# Substitutions in a nanobody designed against uroporphyrin-III C-methyltransferase

Target, uroporphyrin-III C-methyltransferase (possibly a single domain): MKQNFKMKRIYETPDSDDGFRVLIDRLWPRGIKKEVAKVDLWMKEIAPSPELRKWFCHDPELFPQFRKNYLKELKEDPLHKEQVDILKQKVMEEPVTLLYAAKDQLHNHAIVLYEFLLEKN

Starting nanobody (VHH): QVQLQESGGGLVQAGGSLRLSCAASGFTSGIKAMGWYRQAPGKEREFVAAILRGGLTLYADSVKGRFTISRDNAKNTVYLQMNSLKPEDTAVYYCAALVRVEDDSPFYWGQGTQVTVSS

The predicted pose of the binder on its target:
Amino acid sequence: MKQNFKMKRIYETPDSDDGFRVLIDRLWPRGIKKEVAKVDLWMKEIAPSPELRKWFCHDPELFPQFRKNYLKELKEDPLHKEQVDILKQKVMEEPVTLLYAAKDQLHNHAIVLYEFLLEKN
Amino acid sequence: QVQLQESGGGLVQAGGSLRLSCAASGFTSGIKAMGWYRQAPGKEREFVAAILRGGLTLYADSVKGRFTISRDNAKNTVYLQMNSLKPEDTAVYYCAALVRVEDDSPFYWGQGTQVTVSS
């Protein structure tokens, strides 16, 4: 099995090497229209729960606990698990690029999901 | 305990180049990502660039195409090659590392190195 997941801010120019382009934010990013974003799937339900996102509020000091809680959602919440399974199946067919809007590219949910998808089970 | 030491900062004319280094020491086996943030006077610290364990590189929009992050795994060192520097790049540059320690993933920060770009 070959897994080719990538991470990319949605504001970067789409590339043919991106493969299947999945937006993983719950809300549509400001400042970009759907017709130019070239998003193949808007996977709202893979994003952290609204409660967790509101609590975290992109605070780097809260990131360790945010990571633990988001991983728990990915592993245990049926809706998140369903989305994870879709991504894992899709990456067997073509590269999958995870799209996100956050400016802090390390203190965000995208890096947590990226690492989760690449871990062996 | 992971410790990060930055070097390579200084004064440079606009259009010039600098190369920053960040050497990691201590417990380094759990490092998932290393990268750079910067903070200009009166502004919040902002993301600049990172390199993940698997080699994926990430850049802030404002530096993409001008800055290149790289890693020497043998030395546990990351480098930030900064080309085509602008006065707006003036800031203290901080090395950061995301480390997995058991079930926790703390960030570690360096002390910072000053970069000043004169017009």

The site centres on a target loop, D104 to H107, and the helical residues I111, Y114 and E115. Target M7, R9 and E12 add to it, as does a helical stretch carrying F63, P64 and R67. In the starting design, the binder's framework meets the loop, CDR2 reaches from that loop to target M7 and Y114, and CDR3 lies against target F63 and R67.

All structures and binding effects described here come from computation, and none is a laboratory measurement. Each step makes one substitution in the incumbent, the best design up to that point. Numbering runs sequentially along each chain and follows no antibody scheme.

## 1. V101R

Introducing V101R is predicted to lower binding to the target. V101, in CDR3, has no consistent target contact, and the arginine variant cannot be placed reliably on the target. The contacts do not explain the loss, and the starting design remains the incumbent.

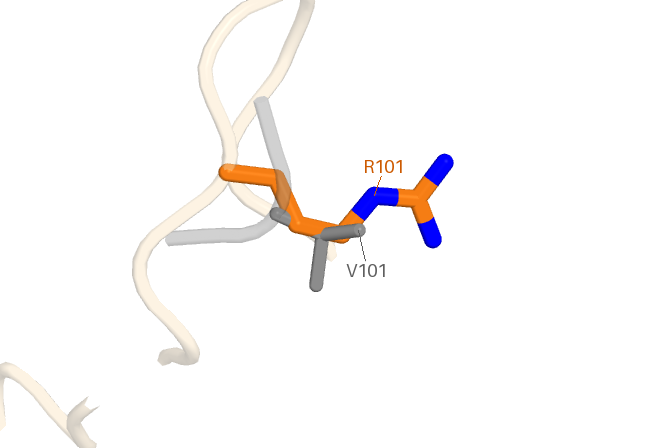
Close-up of V101R, with the old side chain gray and the new one orange; target residues, blue in these views, are too distant to appear here. The close-ups each come from a single predicted structure, whose polar contacts are dashed; a bond that most other predictions lack is treated as absent in the text.

## 2. S105L

The expected effect of S105L on affinity is detrimental. S105, in CDR3, rests against target R67 and hydrogen bonds to it, whereas the leucine variant has no dependable modelled pose. A larger side chain with no hydroxyl may be a poor neighbour for the charged arginine. Serine stays.

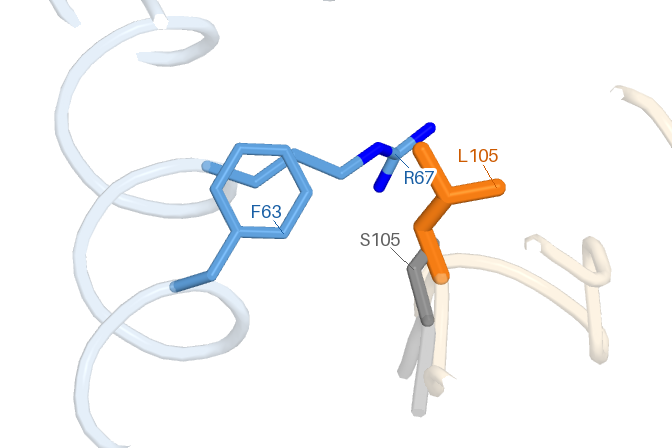
S105L, shown with target F63 and R67.

## 3. L58K

In the L58K variant, the modelled interaction with the target is weakened. L58, in CDR2, packs against target M7 and Q105. With lysine the binder's placement is uncertain, but a plausible cost is putting a charge where a nonpolar side chain meets the methionine. Leucine is kept.

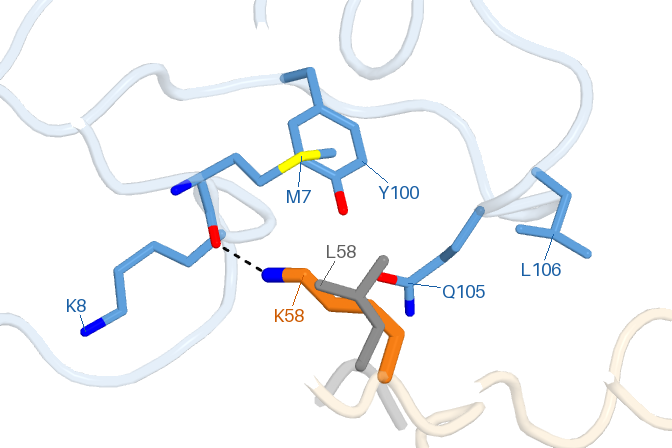
L58K, shown with target M7, K8, Y100, Q105 and L106.

## 4. G54D

Against the target, the G54D form is predicted to perform far better than the incumbent. G54, in CDR2, makes no lasting contact, while aspartate lies against target Y114 and hydrogen bonds to it. Elsewhere, binder K32 gains a salt bridge with target E115, and binder D61 no longer sits close to the like-charged target E12.

A carboxylate is a good acceptor for a tyrosine hydroxyl, so the new bond probably contributes, alongside those more distant changes. G54D is carried forward.

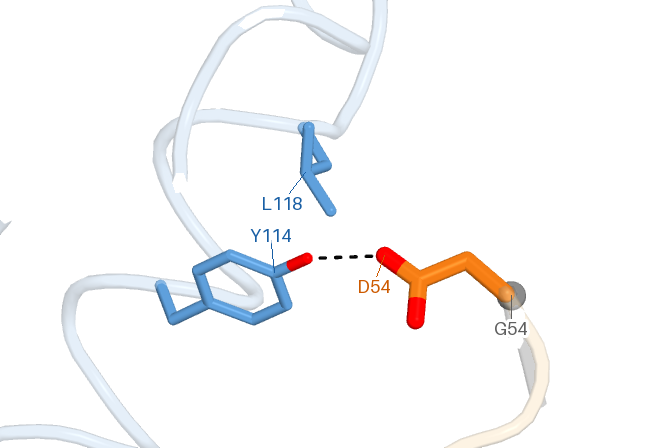
G54D, shown with target Y114 and L118.

## 5. L52F

Introducing L52F is predicted to lower binding sharply. In the incumbent, L52 of CDR2 nestles against target I111 and Y114, but the phenylalanine variant yields no trustworthy arrangement of the complex. Both side chains are hydrophobic, which suggests that the size or rigid shape of the ring is the difficulty. L52 stays.

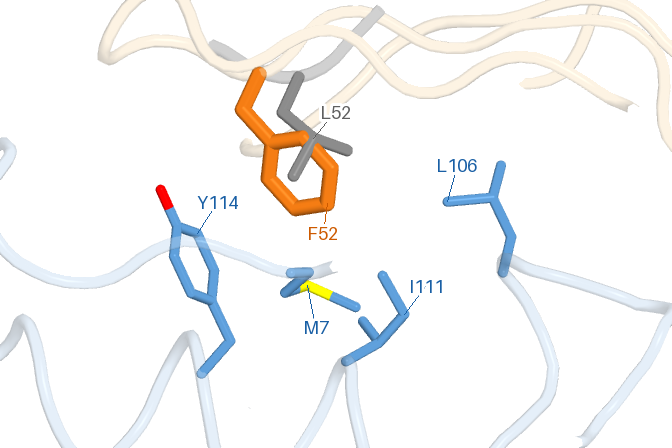
L52F, shown with target M7, L106, I111 and Y114.

## 6. F107D

Little or no effect on affinity is expected from F107D. F107, in CDR3, packs against target L106 and H107, and aspartate replaces that packing with a hydrogen bond to the histidine. Binder D103 also comes against target K68, while binder S105 loses its hydrogen bond to target R67. The gains and losses may roughly cancel, and the incumbent is unchanged.

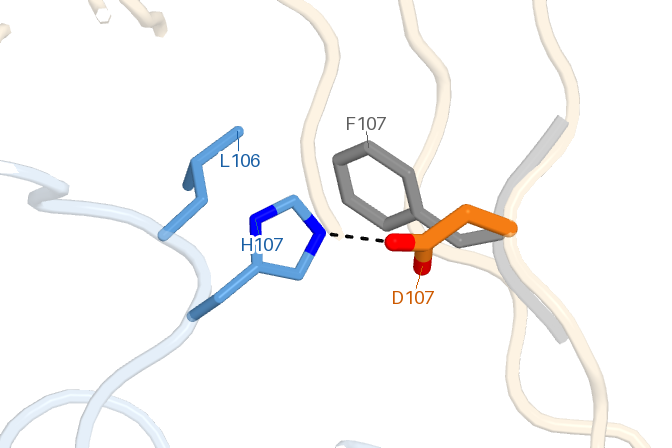
F107D, shown with target L106 and H107.

## 7. A50F

In the A50F variant, the computed interaction is greatly weakened. The methyl group of A50, in CDR2, sits against target L106. No reliable pose emerges with phenylalanine, possibly because a space that suits alanine cannot take an aromatic ring without displacing the target loop. Alanine is retained.

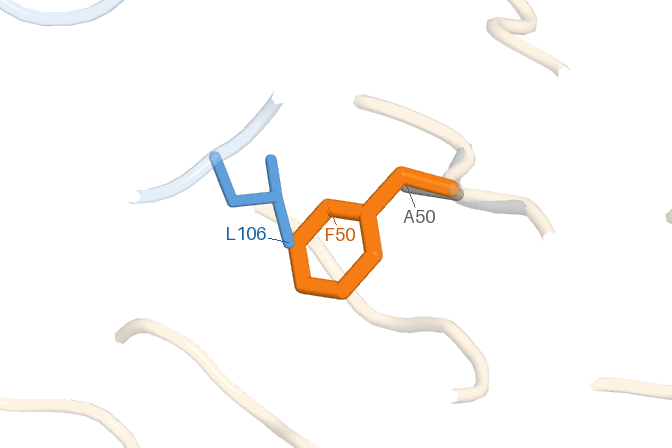
A50F, laid onto the incumbent's pose and shown with target L106.

## 8. F107A

The F107A form is predicted to perform better against the target than the incumbent. Alanine gives up the ring's packing against target L106 and H107 and only grazes target P60. Binder S105 again loses its hydrogen bond to target R67.

These losses do not account for an improvement. Together with the neutral aspartate result, however, the outcome suggests that this CDR3 position has no need of an aromatic ring. F107A joins G54D in the incumbent.

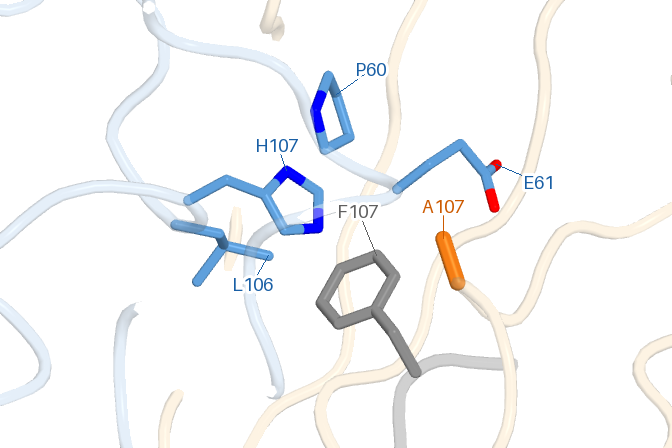
F107A, shown with target P60, E61, L106 and H107.

## 9. L56N

Introducing L56N is expected to lower binding. L56, in CDR2, lies across target M7 and Y114. Asparagine hydrogen bonds to the tyrosine but loses the packing against both residues. The polar bond apparently fails to repay the lost hydrophobic contact, and leucine stays.

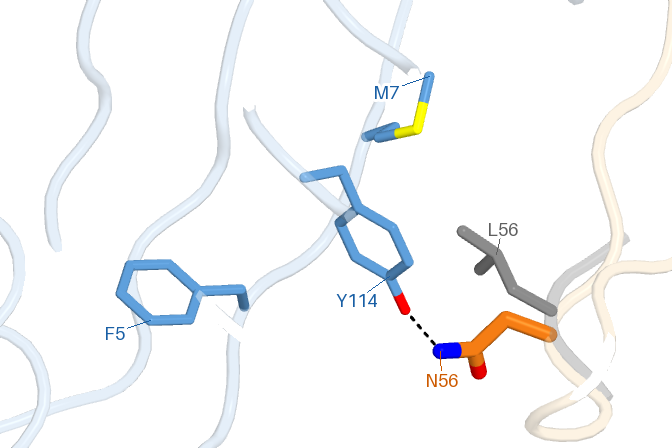
L56N, shown with target F5, M7 and Y114.

## 10. L98V

The predicted effect of L98V on affinity is detrimental. L98, in CDR3, reaches target F63 and I111, whereas the shorter valine keeps only F63. In the binder's framework, Y37 gains packing with target L106, F47 gains packing with target D104, and W109 forms a hydrogen bond to target E61. These additions seem not to make up for leucine's reach, so L98 remains.

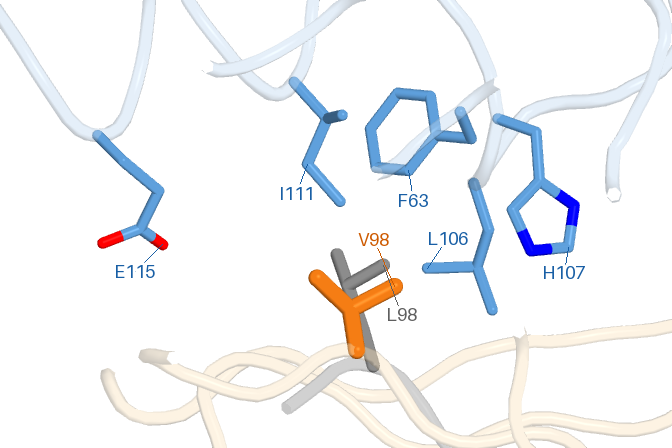
L98V, shown with target F63, L106, H107, I111 and E115.

## 11. L58S

In the L58S variant, the modelled interaction is much weaker. Leucine's packing against target M7 and Q105 shrinks to a faint contact with Q105. Target L106 also loses its packing with binder A50, though it gains contact with binder Y37. Since lysine fares poorly here too, position 58 appears to need nonpolar bulk. The incumbent stands.

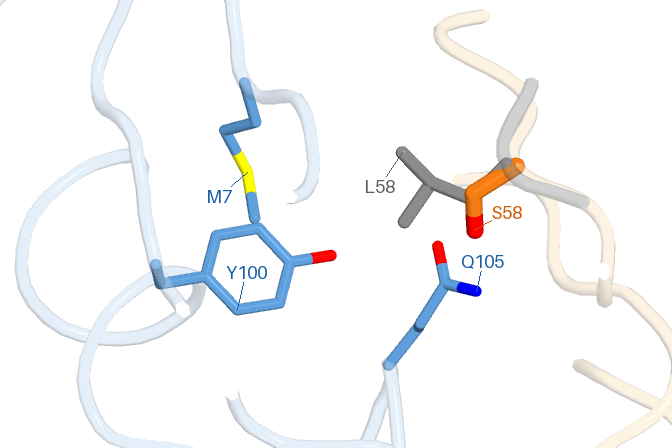
L58S, shown with target M7, Y100 and Q105.

## 12. Y59T

Against the target, the Y59T form is predicted to perform on a par with the incumbent. This CDR2 residue hydrogen bonds to target Q105 through its backbone, and threonine does the same. A main-chain contact need not depend on the side chain, which probably explains the tolerance. The substitution is not carried forward.

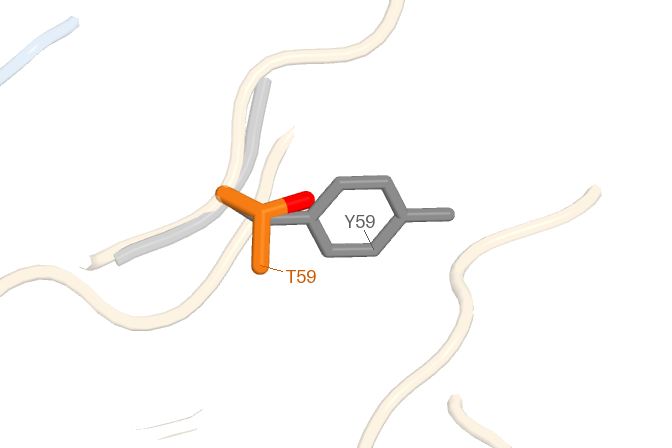
Y59T, with no target residue near enough to be drawn.

## 13. L56V

Introducing L56V is predicted to reduce binding. Where leucine covers target M7 and Y114, valine merely brushes Y114, and the neighbouring binder L58 also loses its packing with target M7. Read with L56N, this suggests that the position needs length as well as nonpolar character. L56 is kept.

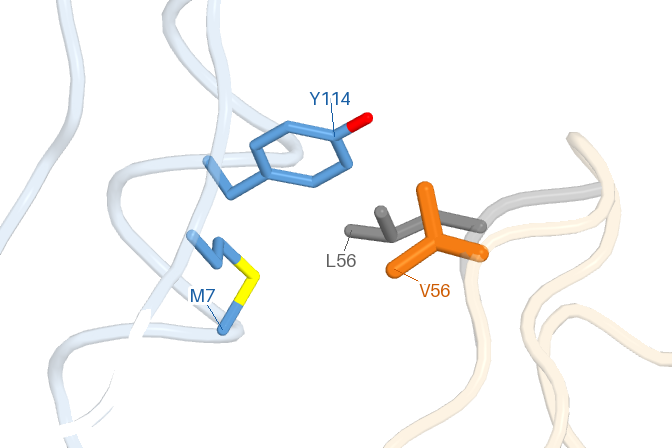
L56V, shown with target M7 and Y114.

## 14. K32Y

The expected effect of K32Y on affinity is beneficial. In the current incumbent, K32 of CDR1 makes only marginal contact with target E115. Tyrosine packs against that glutamate and hydrogen bonds to target R67, while binder Y37 gains contact with target L106. The broad, rigid ring may fill this part of the interface better than a flexible lysine. K32Y is carried forward with G54D and F107A.

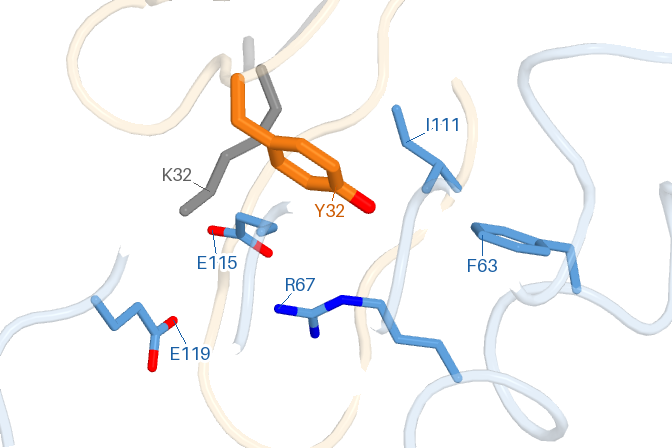
K32Y, shown with target F63, R67, I111, E115 and E119.

## 15. G35V

In the G35V variant, the predicted interaction is severely weakened. G35, in CDR1, is only just in contact with target L106. Valine packs against that leucine, but the binder shifts on the target. Binder Y37 loses its hydrogen bond and packing with target D104, and binder Y32 switches its hydrogen bond from target R67 to E115. Binder E102 and D104 come against target R67 and P64, respectively.

The added bulk probably pushes the framework out of its fit with the target loop, at a cost the new contacts cannot cover. Glycine stays.

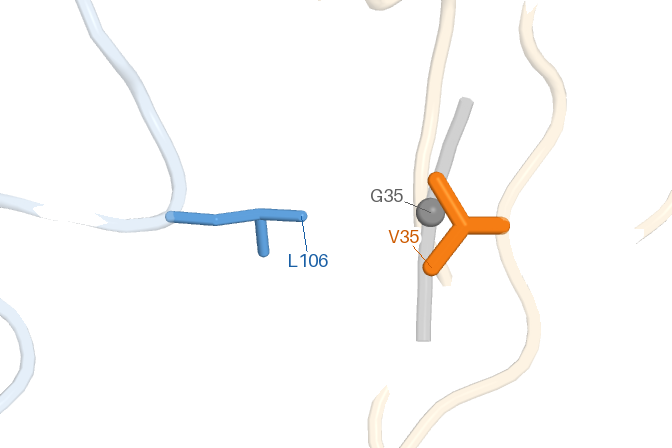
G35V, shown with target L106.

## 16. P106A

The P106A form is computed to perform better against the target than the incumbent. Proline and alanine alike only skim target P64 from this CDR3 position. Elsewhere, binder R100 gains packing against target R67, binder Y32 loses its hydrogen bond to that arginine, and binder Y37 loses its packing with target L106.

Removing proline's backbone constraint may let CDR3 settle more favorably, although the contacts give no clear explanation. P106A enters the incumbent.

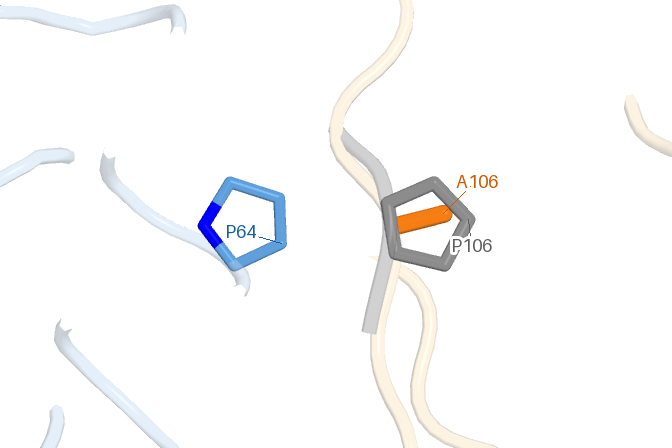
P106A, shown with target P64.

## 17. D54I

Introducing D54I is predicted to lower binding by a wide margin. Isoleucine still lies against target Y114 but cannot make aspartate's hydrogen bond, and binder D61 is again close to the like-charged target E12. Glycine and isoleucine both fall far short of aspartate, which points to the polar interaction as more valuable here than packing alone. D54 stays.

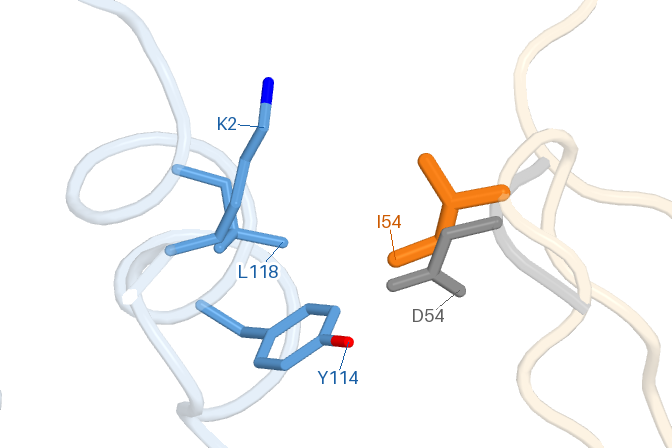
D54I, shown with target K2, Y114 and L118.

## 18. Y32N

The computed effect of Y32N on affinity is detrimental. Tyrosine rests against target E115, which the smaller asparagine hardly reaches. Binder R100 also loses its packing with target R67 and its salt bridge with target E115. As in the comparison with lysine, the ring seems to supply useful contact surface, and it may help position R100 as well. Y32 is retained.

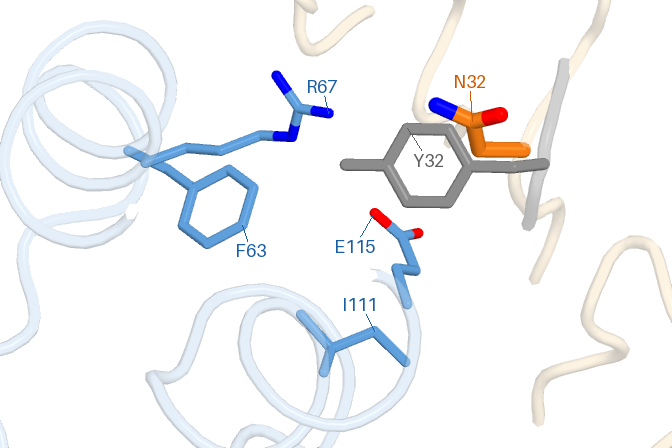
Y32N, shown with target F63, R67, I111 and E115.

## The final design

The best design of the series carries K32Y, G54D, P106A and F107A. It is predicted to bind far better than the starting nanobody, and its interface is modelled with confidence.

Final nanobody: QVQLQESGGGLVQAGGSLRLSCAASGFTSGIYAMGWYRQAPGKEREFVAAILRDGLTLYADSVKGRFTISRDNAKNTVYLQMNSLKPEDTAVYYCAALVRVEDDSAAYWGQGTQVTVSS

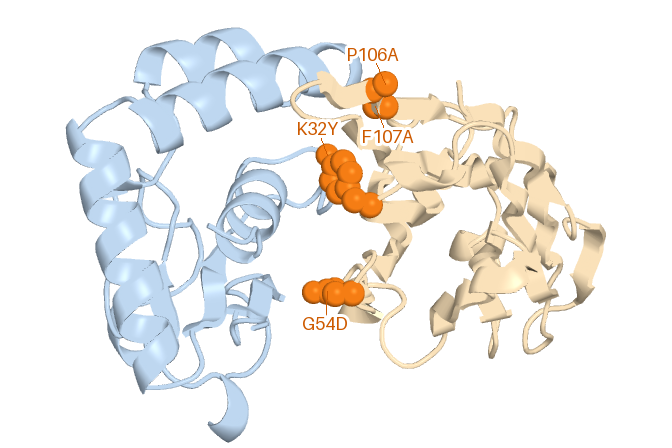
The whole final complex, with the target pale blue, the binder pale orange and the side chains that differ from the start as orange spheres.

## What this target wants from a binder

The predictions favor a CDR2 with closely fitted leucines: L52 against target I111 and Y114, L56 against target M7 and Y114, and L58 against target M7 and Q105. Beside them, they strongly favor aspartate at binder position 54, hydrogen bonded to target Y114. They also prefer a tyrosine ring at position 32, against target E115, and the reach of leucine at position 98, beside target F63.

Small residues are favored at binder positions 35 and 50, which face target L106. In CDR3, alanine is preferred to proline at 106 and to phenylalanine at 107, for reasons the contacts leave open. Position 59 bonds through its backbone and tolerates threonine.

Polar contacts complete the modelled interface. Binder Y37 hydrogen bonds to target D104 and H107, and binder D61 and K64 form salt bridges with target R9 and E12, respectively. In CDR3, R100 pairs with target E115 and E119, D103 with target K75, and D104 with target K68. No step substitutes these binder residues, so their individual worth is untested.

The predictions argue most strongly against added bulk at binder positions 35, 50 and 52, a small polar residue at 58, and loss of the hydrogen bond at 54. They also disfavor shorter side chains at 32, 56 and 98, lysine at 58, arginine at 101 and leucine at 105.